# Side-chain changes in a minibinder against a Spirosoma response regulator receiver protein

Target, the Spirosoma receiver protein (possibly a single domain of it): MSQDQQKNWMMVVEDQVDAWLLLKGALRRTLPHVLTVDASNGPTALSYLHGCLVERRPLPRMILMDLYMPALEDGLKLLHTLKEPASAYSHLPVVVMSSSTDPRDRQHVTQRGSSYLTKPLSYSDWDSFMASIDRHWNESLTIPPV

Starting binder, 83 residues: MIIKEVEEILKSNDKKELKKELKKLAKKYGFEILREFDEDDQMVLAKKRKDGSTYIINIYKENGKFKADRYIEYPDGLKVEIN

Computed backbone of the complex, before any changes:
């Protein structure tokens, strides 16, 4: 195995265990060689990222995060912290996913320069959702690691 | 170990039988069922441990066969696969 496999990883932030496990299954099928670090909330995600900086371990190539964790303000707080101009994380691609039907939620995310994906509601929606994740992942690999 | 009994149950590869036997096993070991085989091929069993972490068994179907993965969710919310 290449030494670089541990340097190319994704952070996944999802507070619902069953939803997280469905996503893990889909990632395993679509991106089988991508390592993930999984957190159930924003503070834990940030604590892990801080540890990476302190210990000089690679940051993730991208962050895939839910918006409601459990509330909108929790997700927006994480997103805003990541995207602060002075943040060590500001250049990391962030993909936000949500089941929300409120168009203001998409606007909040895209105003911060992040991608927004609608979570699949049915089995047939999973293929297109995972194709979007795959595209974002491959695009993230074109960005030099920090 | 519960995982060995889960793996034995999975050999039947029949969703109806798996659901029946896994529910009995969850009750035997005090596991909660967080997701039951409904419209999809996923079942999730979880049990909080004495240290506050949660032991999670995920049963899913891949390439026509039912398989199981295991995870620990730590009290701070970090989730780690064990296997």
């Amino acid at each position: 195995m290449s030494q670089d496999q541990q340097k190319n990883w994704m952070m996944v932030v999802e507070d619902q265990v069953d939803a997280w496990l469905l996503l893990k299954g889909a990632l395993r099928r679509t991106l089988p060689h991508v390592l993930t670090v999984d957190a159930s909330n924003g503070p834990t995600a940030l604590s892990y990222l801080h540890g990476c900086l302190v210990e000089r371990r690679p940051l993730p190539r991208m962050i895939l995060m839910d918006l409601y964790m459990p509330a909108l303000e929790d997700g927006l707080k994480l997103l805003h912290t990541l995207k602060e101009p002075a943040s060590a994380y500001s250049h990391l691609p962030v993909v936000v996913m949500s089941s929300s039907t409120d168009p203001r939620d998409r606007q909040h995310v895209t105003q911060r320069g992040s991608s927004y994906l609608t979570k699949p509601l049915s089995y047939s929606d999973w293929d297109s959702f995972m194709a979007s994740i795959d595209r974002h992942w491959n695009e993230s690999l074109t960005i030099p690691p920090v | 170990m519960i995982i060995k009994e889960v793996e034995e149950i999975l050999k039947s590869n029949d969703k109806k039988e798996l659901k029946k036997e896994l529910k009995k096993l969850a009750k035997k070991y005090g596991f909660e069922i967080l997701r039951e085989f409904d419209e999809d091929d996923q079942m999730v069993l979880a049990k909080k441990r004495k240290d506050g972490s949660t032991y999670i068994i995920n049963i899913y179907k891949e390439n026509g066969k039912f398989k199981a993965d295991r995870y620990i969710e730590y009290p701070d919310g970090l989730k780690v696969e064990i296997n």

The target site combined a helical stretch (V17, D18, W20, L21, L22, K24 and R28) with strand and loop residues at E14 to Q16 and V37 to N41. Target T44, Y48 and Y123 lay in other helices. All structures and all shifts in binding described here came from computation, and none was measured. Each variant was built on the current lead, initially the starting binder, and compared with it.

## The sheet face and strand 5

The first variant combined Q42N, N58A and D76E. Binder Q42 had packed on target L22 and N58 on target L21, while the D76 backbone hydrogen-bonded to target N41 and T44. The predicted effect on affinity was detrimental. E76 kept those bonds and added packing on T44, but the shorter N42 and A58 had no stable contacts, and the binder shifted away from target V17. Lost packing along the helix may have outweighed the gain.

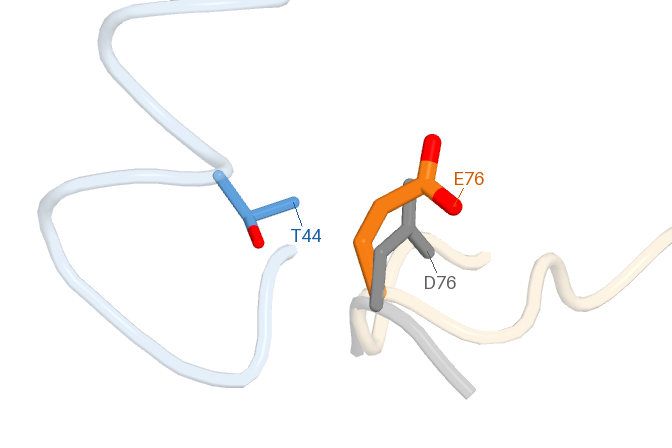
D76E beside target T44, with the old side chain in gray, the new one in orange and target residues in blue. Throughout, dashed lines are the polar contacts of just the one model drawn; the discussion ignores those that don't recur across predictions.

R35Y was next paired with K79L. Binder R35 had formed a salt bridge with target D18. K79, in strand 5, had packed on target W20 and D38, hydrogen-bonded to the E14 backbone and paired backbone to backbone with D38. Binding was predicted to worsen. Y35 still packed on D18, and L79 extended its packing to target A39 and S40, but the salt bridge and the E14 bond were gone. Extra nonpolar contact apparently could not replace them.

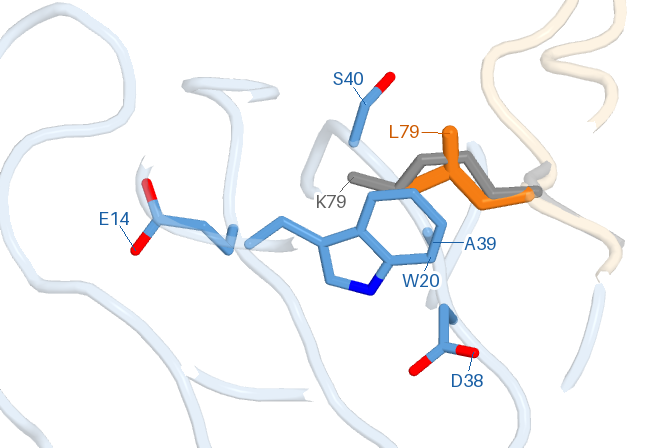
K79L with target E14, W20, D38, A39 and S40.

I56V and G77W altered an isoleucine that packed on target V17 and a glycine whose backbone hydrogen-bonded to target S40. After these changes, the binder was expected to bind far more loosely. No reliable bound arrangement emerged. Tryptophan may have been too bulky where the backbones met, although the shortening at position 56 was not tested separately.

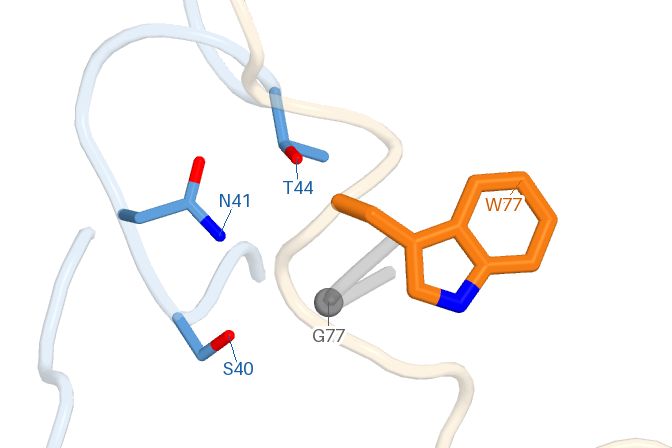
G77W, laid onto the earlier design's pose, near target S40, N41 and T44.

Another variant carried V44A, L78I and K79L. Binder V44 had packed on target L21, L78 had only grazed target V37, D38, T44 and Y48, and K79 had reached the target's E14 backbone. The computed effect on affinity was unfavorable. I78 packed on target A39, T44 and Y48, but A44 scarcely reached L21 and L79 made no bond to E14. Either loss could have contributed.

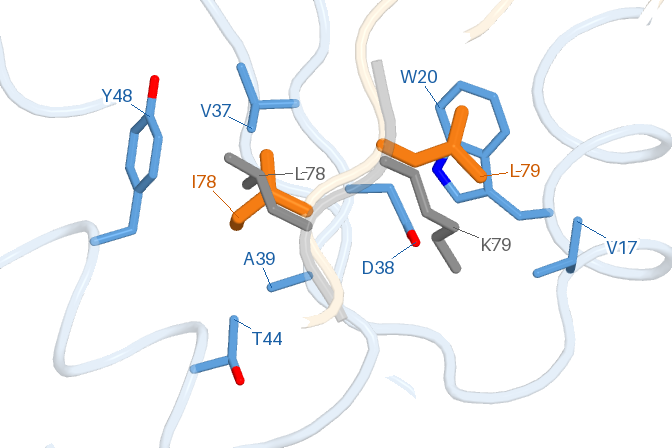
K79L and L78I among target V17, W20, V37, D38, A39, T44 and Y48.

E73Q, made alone, removed the charge from a binder side chain that hydrogen-bonded to target S40. The modelled verdict was weaker binding. Q73 lost that bond and merely brushed target V17, perhaps because a neutral amide accepts a hydrogen bond less strongly than a carboxylate does.

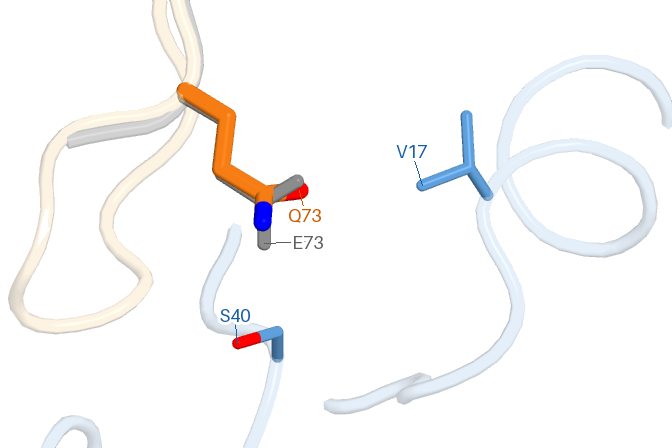
E73Q with target V17 and S40.

K79L was then tested by itself, replacing the lysine that lay along target W20 and D38 and bonded to E14. With leucine there, the binder was predicted to bind more loosely. The complex could not be modelled with confidence, so no new contacts could be assigned. The result suggested that leucine, which lacks a charged, hydrogen-bonding tip, had also been a liability in the earlier combinations.

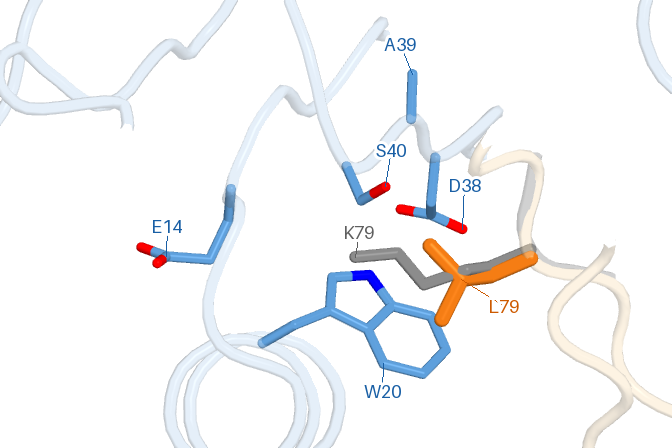
K79L near target E14, W20, D38, A39 and S40.

K79S put a small polar residue in place of the same lysine, with its contacts to target E14, W20 and D38. The predicted effect on affinity was strongly detrimental. Again there was no dependable pose. Serine can donate a hydrogen bond, but it was probably too short either to reach E14 or to cover W20.

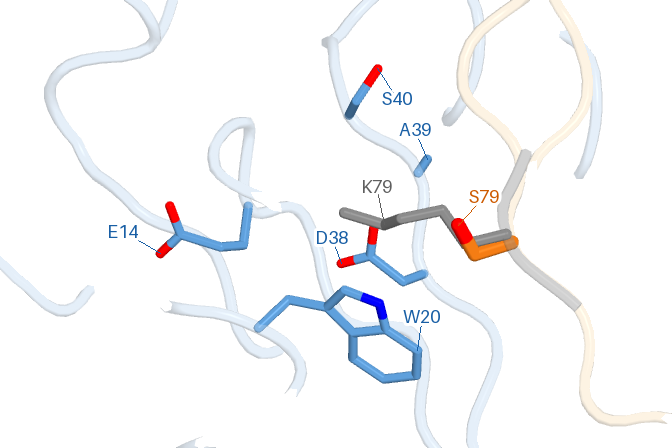
K79S near target E14, W20, D38, A39 and S40.

## Contacts along the target helix

L34V, Q42N and Y71L were introduced together. Binder L34 had packed on target V17 and Q42 on target L22, while Y71 lay against target W20 and L21 and hydrogen-bonded to R28. In the model, binding worsened. V34 and N42 held no lasting contacts, and L71 packed on W20 and K24 without reaching L21 or R28. Although binder K79 gained a salt bridge to target D38, the smaller side chains seemed to cover the helix less well.

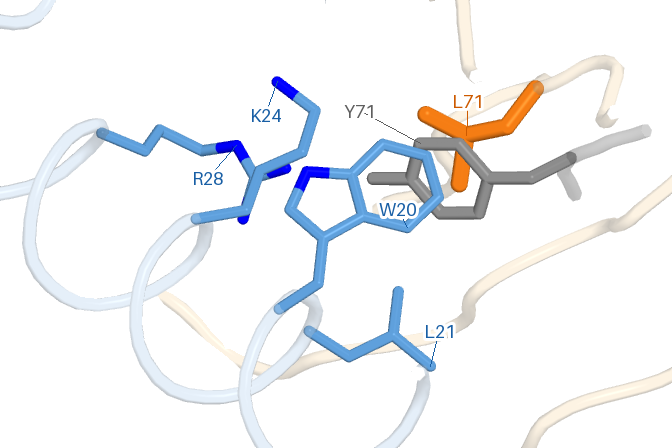
Y71L with target W20, L21, K24 and R28.

The next variant comprised N58F, E62K and L78T. Binder N58 had packed on target L21, E62 had no stable contact, and L78 lightly touched the target around V37 and Y48. Afterwards, the binder was expected to bind much more loosely. It could not be placed reliably on the target. Crowding of L21 by phenylalanine was one possibility, but the charge reversal and the polar threonine could not be excluded.

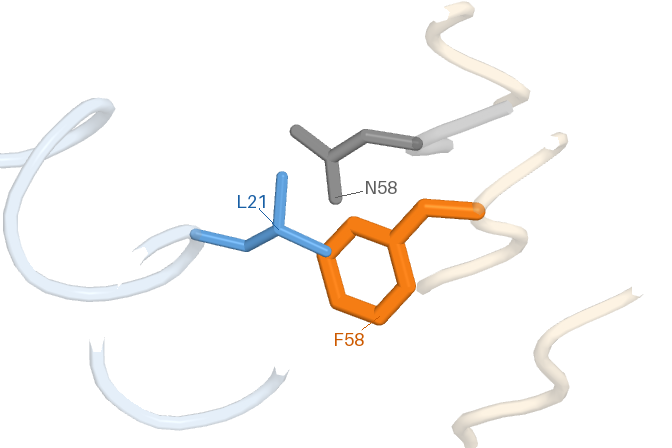
N58F beside target L21.

R35Y alone replaced the binder arginine that packed on target D18 and formed a salt bridge with it. The computed effect on affinity was detrimental. Y35 made no persistent contact, and the binder's packing on target V17 and L22 lapsed, despite a new salt bridge from binder E81 to target K24. A flexible, positive side chain probably suited the neighborhood of D18 better than a neutral ring.

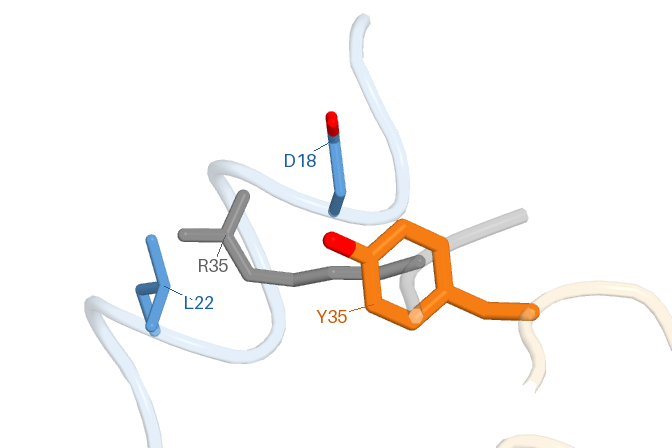
R35Y with target D18 and L22.

L34S exchanged the binder leucine on target V17 for a small polar residue. Binding was predicted to hold roughly steady, and the current lead was kept. S34 made no stable contact and the pose shifted. Some packing on target V17, L21 and L22 was lost, while binder L78 gained target V37 and A39, and the D76 backbone bonded to target S40. These gains may have offset the losses.

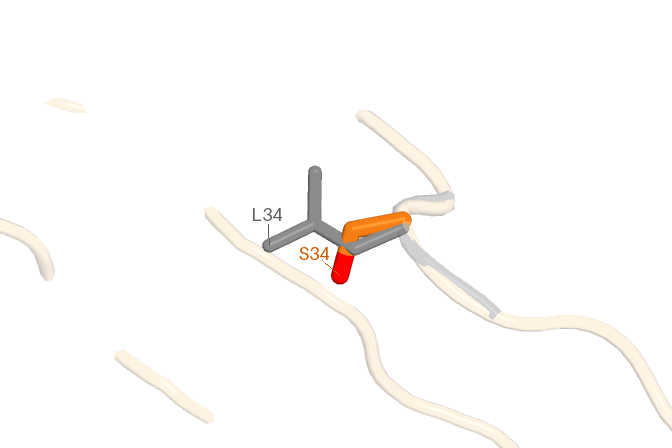
L34S, with the old binder laid onto the new pose and no target residue close enough to be drawn.

## Strand 5 and the loop facing target L22

K79R substituted arginine for the binder lysine that bonded to the target's E14 backbone and packed on W20 and D38. After this change, the binder was predicted to bind far more tightly, and the variant became the current lead. R79 preserved those contacts, added a hydrogen bond to the target's D15 backbone and packed on S40. Its long, positive side chain ends in a guanidinium group that can donate several hydrogen bonds, which plausibly explained its advantage over lysine, leucine and serine. The bond from binder E73 to target S40 disappeared, so it was evidently dispensable in this setting.

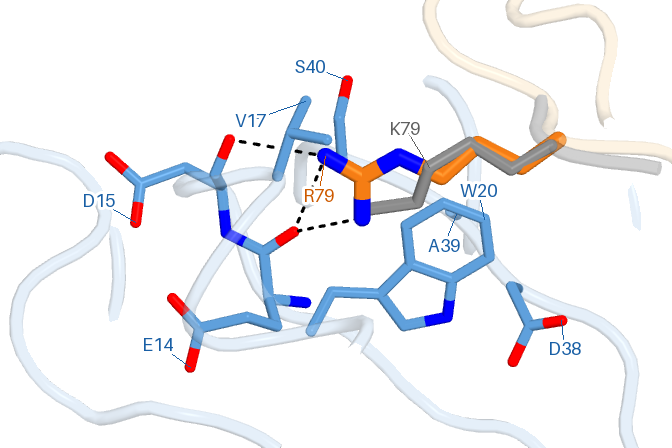
K79R with target E14, D15, V17, W20, D38, A39 and S40.

Y29R and D40M followed. Binder Y29, in helix 2, had no stable target contact, and the loop residue D40 only skimmed target L22. The predicted effect on affinity was beneficial, and both changes were carried forward. Binder R29 remained out of contact, whereas M40 packed on target L22 and Y123. A flexible nonpolar side chain should suit that surface better than a carboxylate, making D40M the likelier contributor, though it was not isolated.

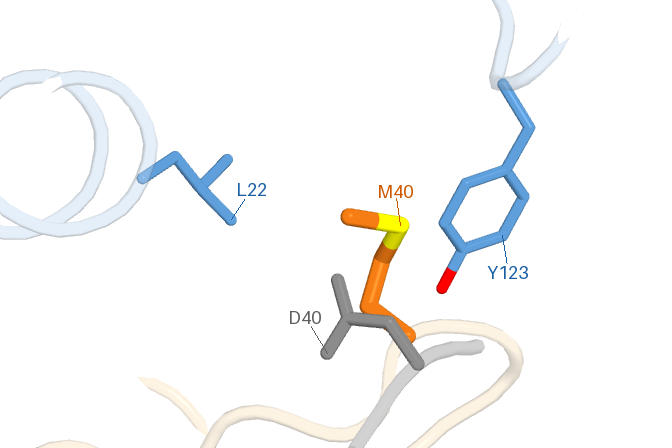
D40M with target L22 and Y123.

E62Q and G77Y altered a binder glutamate that just reached target R28 and the glycine paired with target S40. The modelled verdict was much weaker binding. Q62 brushed target R29, and Y77 retained the backbone bonds to S40. Nearby, however, binder D76 lost its bond to target N41 and R79 its packing on target D38. The ring may have disturbed this closely fitted stretch, consistent with the tryptophan variant, though each had a companion change.

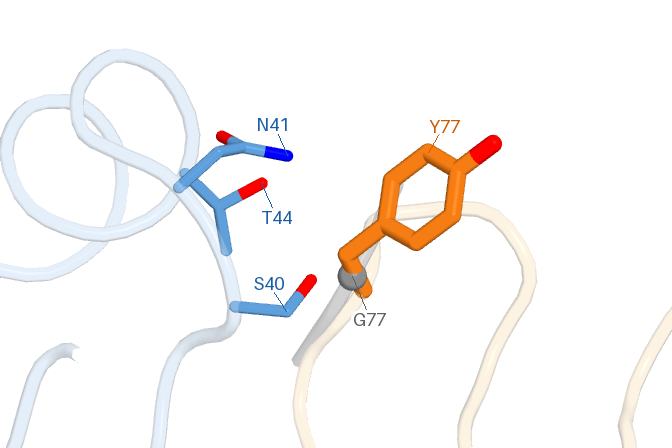
G77Y near target S40, N41 and T44.

Q42P placed proline in the binder loop where glutamine packed on target L22. With it, the binder was expected to bind more tightly, and this variant became the current lead. P42 packed on the same leucine, so the contacts did not explain the gain. Proline may have stiffened the loop while offering L22 a nonpolar ring.

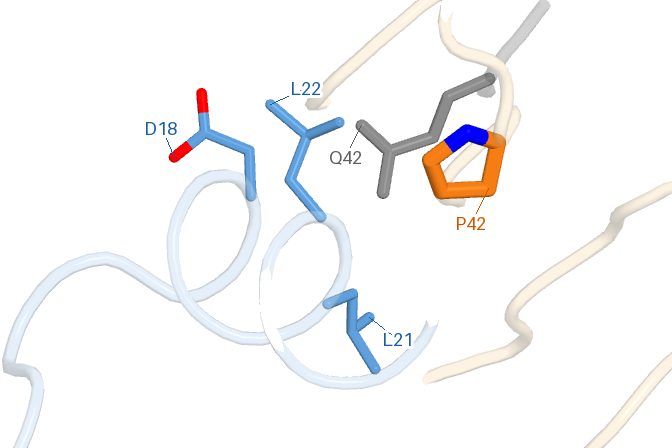
Q42P with target D18, L21 and L22.

E39H, M40F and R79L were then combined. Binder E39 had grazed target Y123, and M40 by then packed on target L22, Y123 and W126. R79 held the target's E14 and D15 backbones and paired with D38. The computed effect on affinity was strongly detrimental. H39 packed on Y123 and F40 kept the methionine's partners, but L79 touched only target V17 and W20, losing the hydrogen bonds and the backbone pairing. Given the earlier result for leucine alone, R79L was the most likely cause.

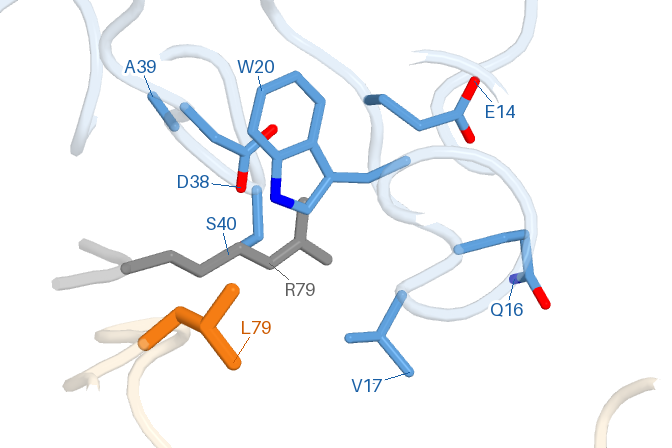
R79L with target E14, Q16, V17, W20, D38, A39 and S40.

## The sheet facing target V17 and L21

A further variant carried V44I, Y74L and E81K. Binder V44 had packed on target L21, while Y74 and E81 had no stable target contacts. Binding was predicted to improve, and all three changes entered the current lead. I44 packed on target D18 as well as L21, and binder E62 gained a salt bridge to target R28. L74 and K81 stayed out of contact. Isoleucine's extra carbon may have filled space against the helix, in keeping with the poorer alanine variant, but indirect effects of the other changes remained possible.

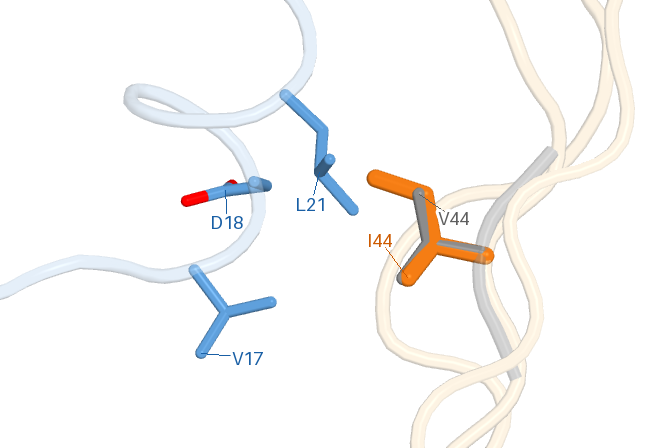
V44I with target V17, D18 and L21.

E39K and I56P changed a binder glutamate that lightly touched target Y123 and the isoleucine on target V17. After them, the binder was expected to bind about as before, and neither was kept. K39 packed on Y123 and P56 still met V17. Binder R35 regained its salt bridge to target D18, and the backbone of binder D38 bonded to Y123. Proline usually fits strands poorly, which might have cancelled these gains, but the contacts did not settle the matter.

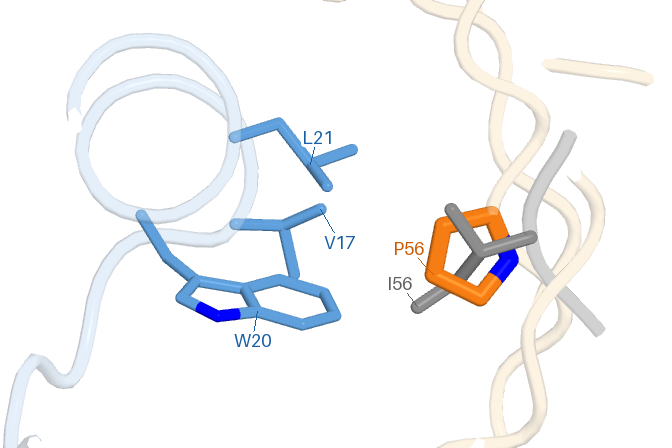
I56P with target V17, W20 and L21.

## The resulting complex

The best design overall carried Y29R, D40M, Q42P, V44I, Y74L, K79R and E81K. It was predicted, with a confidently modelled interface, to bind far better than the starting binder.

Final sequence: MIIKEVEEILKSNDKKELKKELKKLAKKRGFEILREFDEMDPMILAKKRKDGSTYIINIYKENGKFKADRYIELPDGLRVKIN

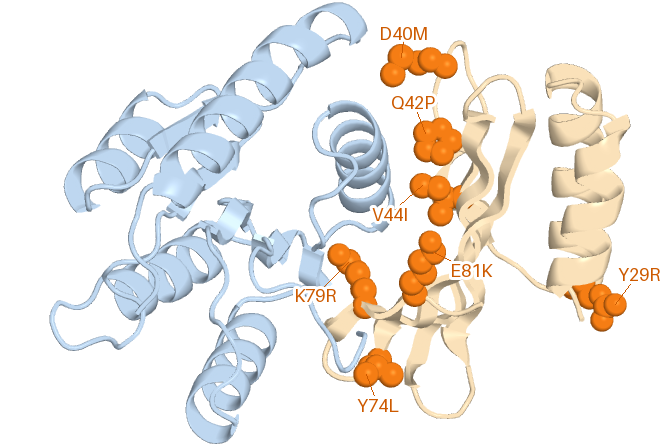
The whole final complex, with the target in pale blue, the binder in pale orange and side chains that differ from the start as orange spheres.

## What this target wants from a binder

The predictions favored a binder strand paired with the target backbone at D38 and S40, supported by bonds from the binder's D76 backbone to target N41 and T44. The clearest preference was for arginine at binder position 79, long enough to lie along target W20 and bond to the E14 and D15 backbones. Glycine appeared preferable at position 77.

Along the target helix, the predictions favored close, mostly nonpolar packing: binder I44 and N58 on target L21, Y71 across W20, L21 and K24, P42 on L22, and M40 toward Y123. Binder E62 complemented target R28. Arginine was preferred to tyrosine at position 35, although in the final model it packed on target L22 instead of bridging to D18. The contacts of binder L34 and I56 with target V17 seemed more tolerant of change.

The predictions argued most directly against leucine or serine at position 79. From combined changes only, they also disfavored aromatic rings at position 77 and trimming several helix-facing side chains at once. Added packing generally did not compensate when the hydrogen bonds from position 79 were lost.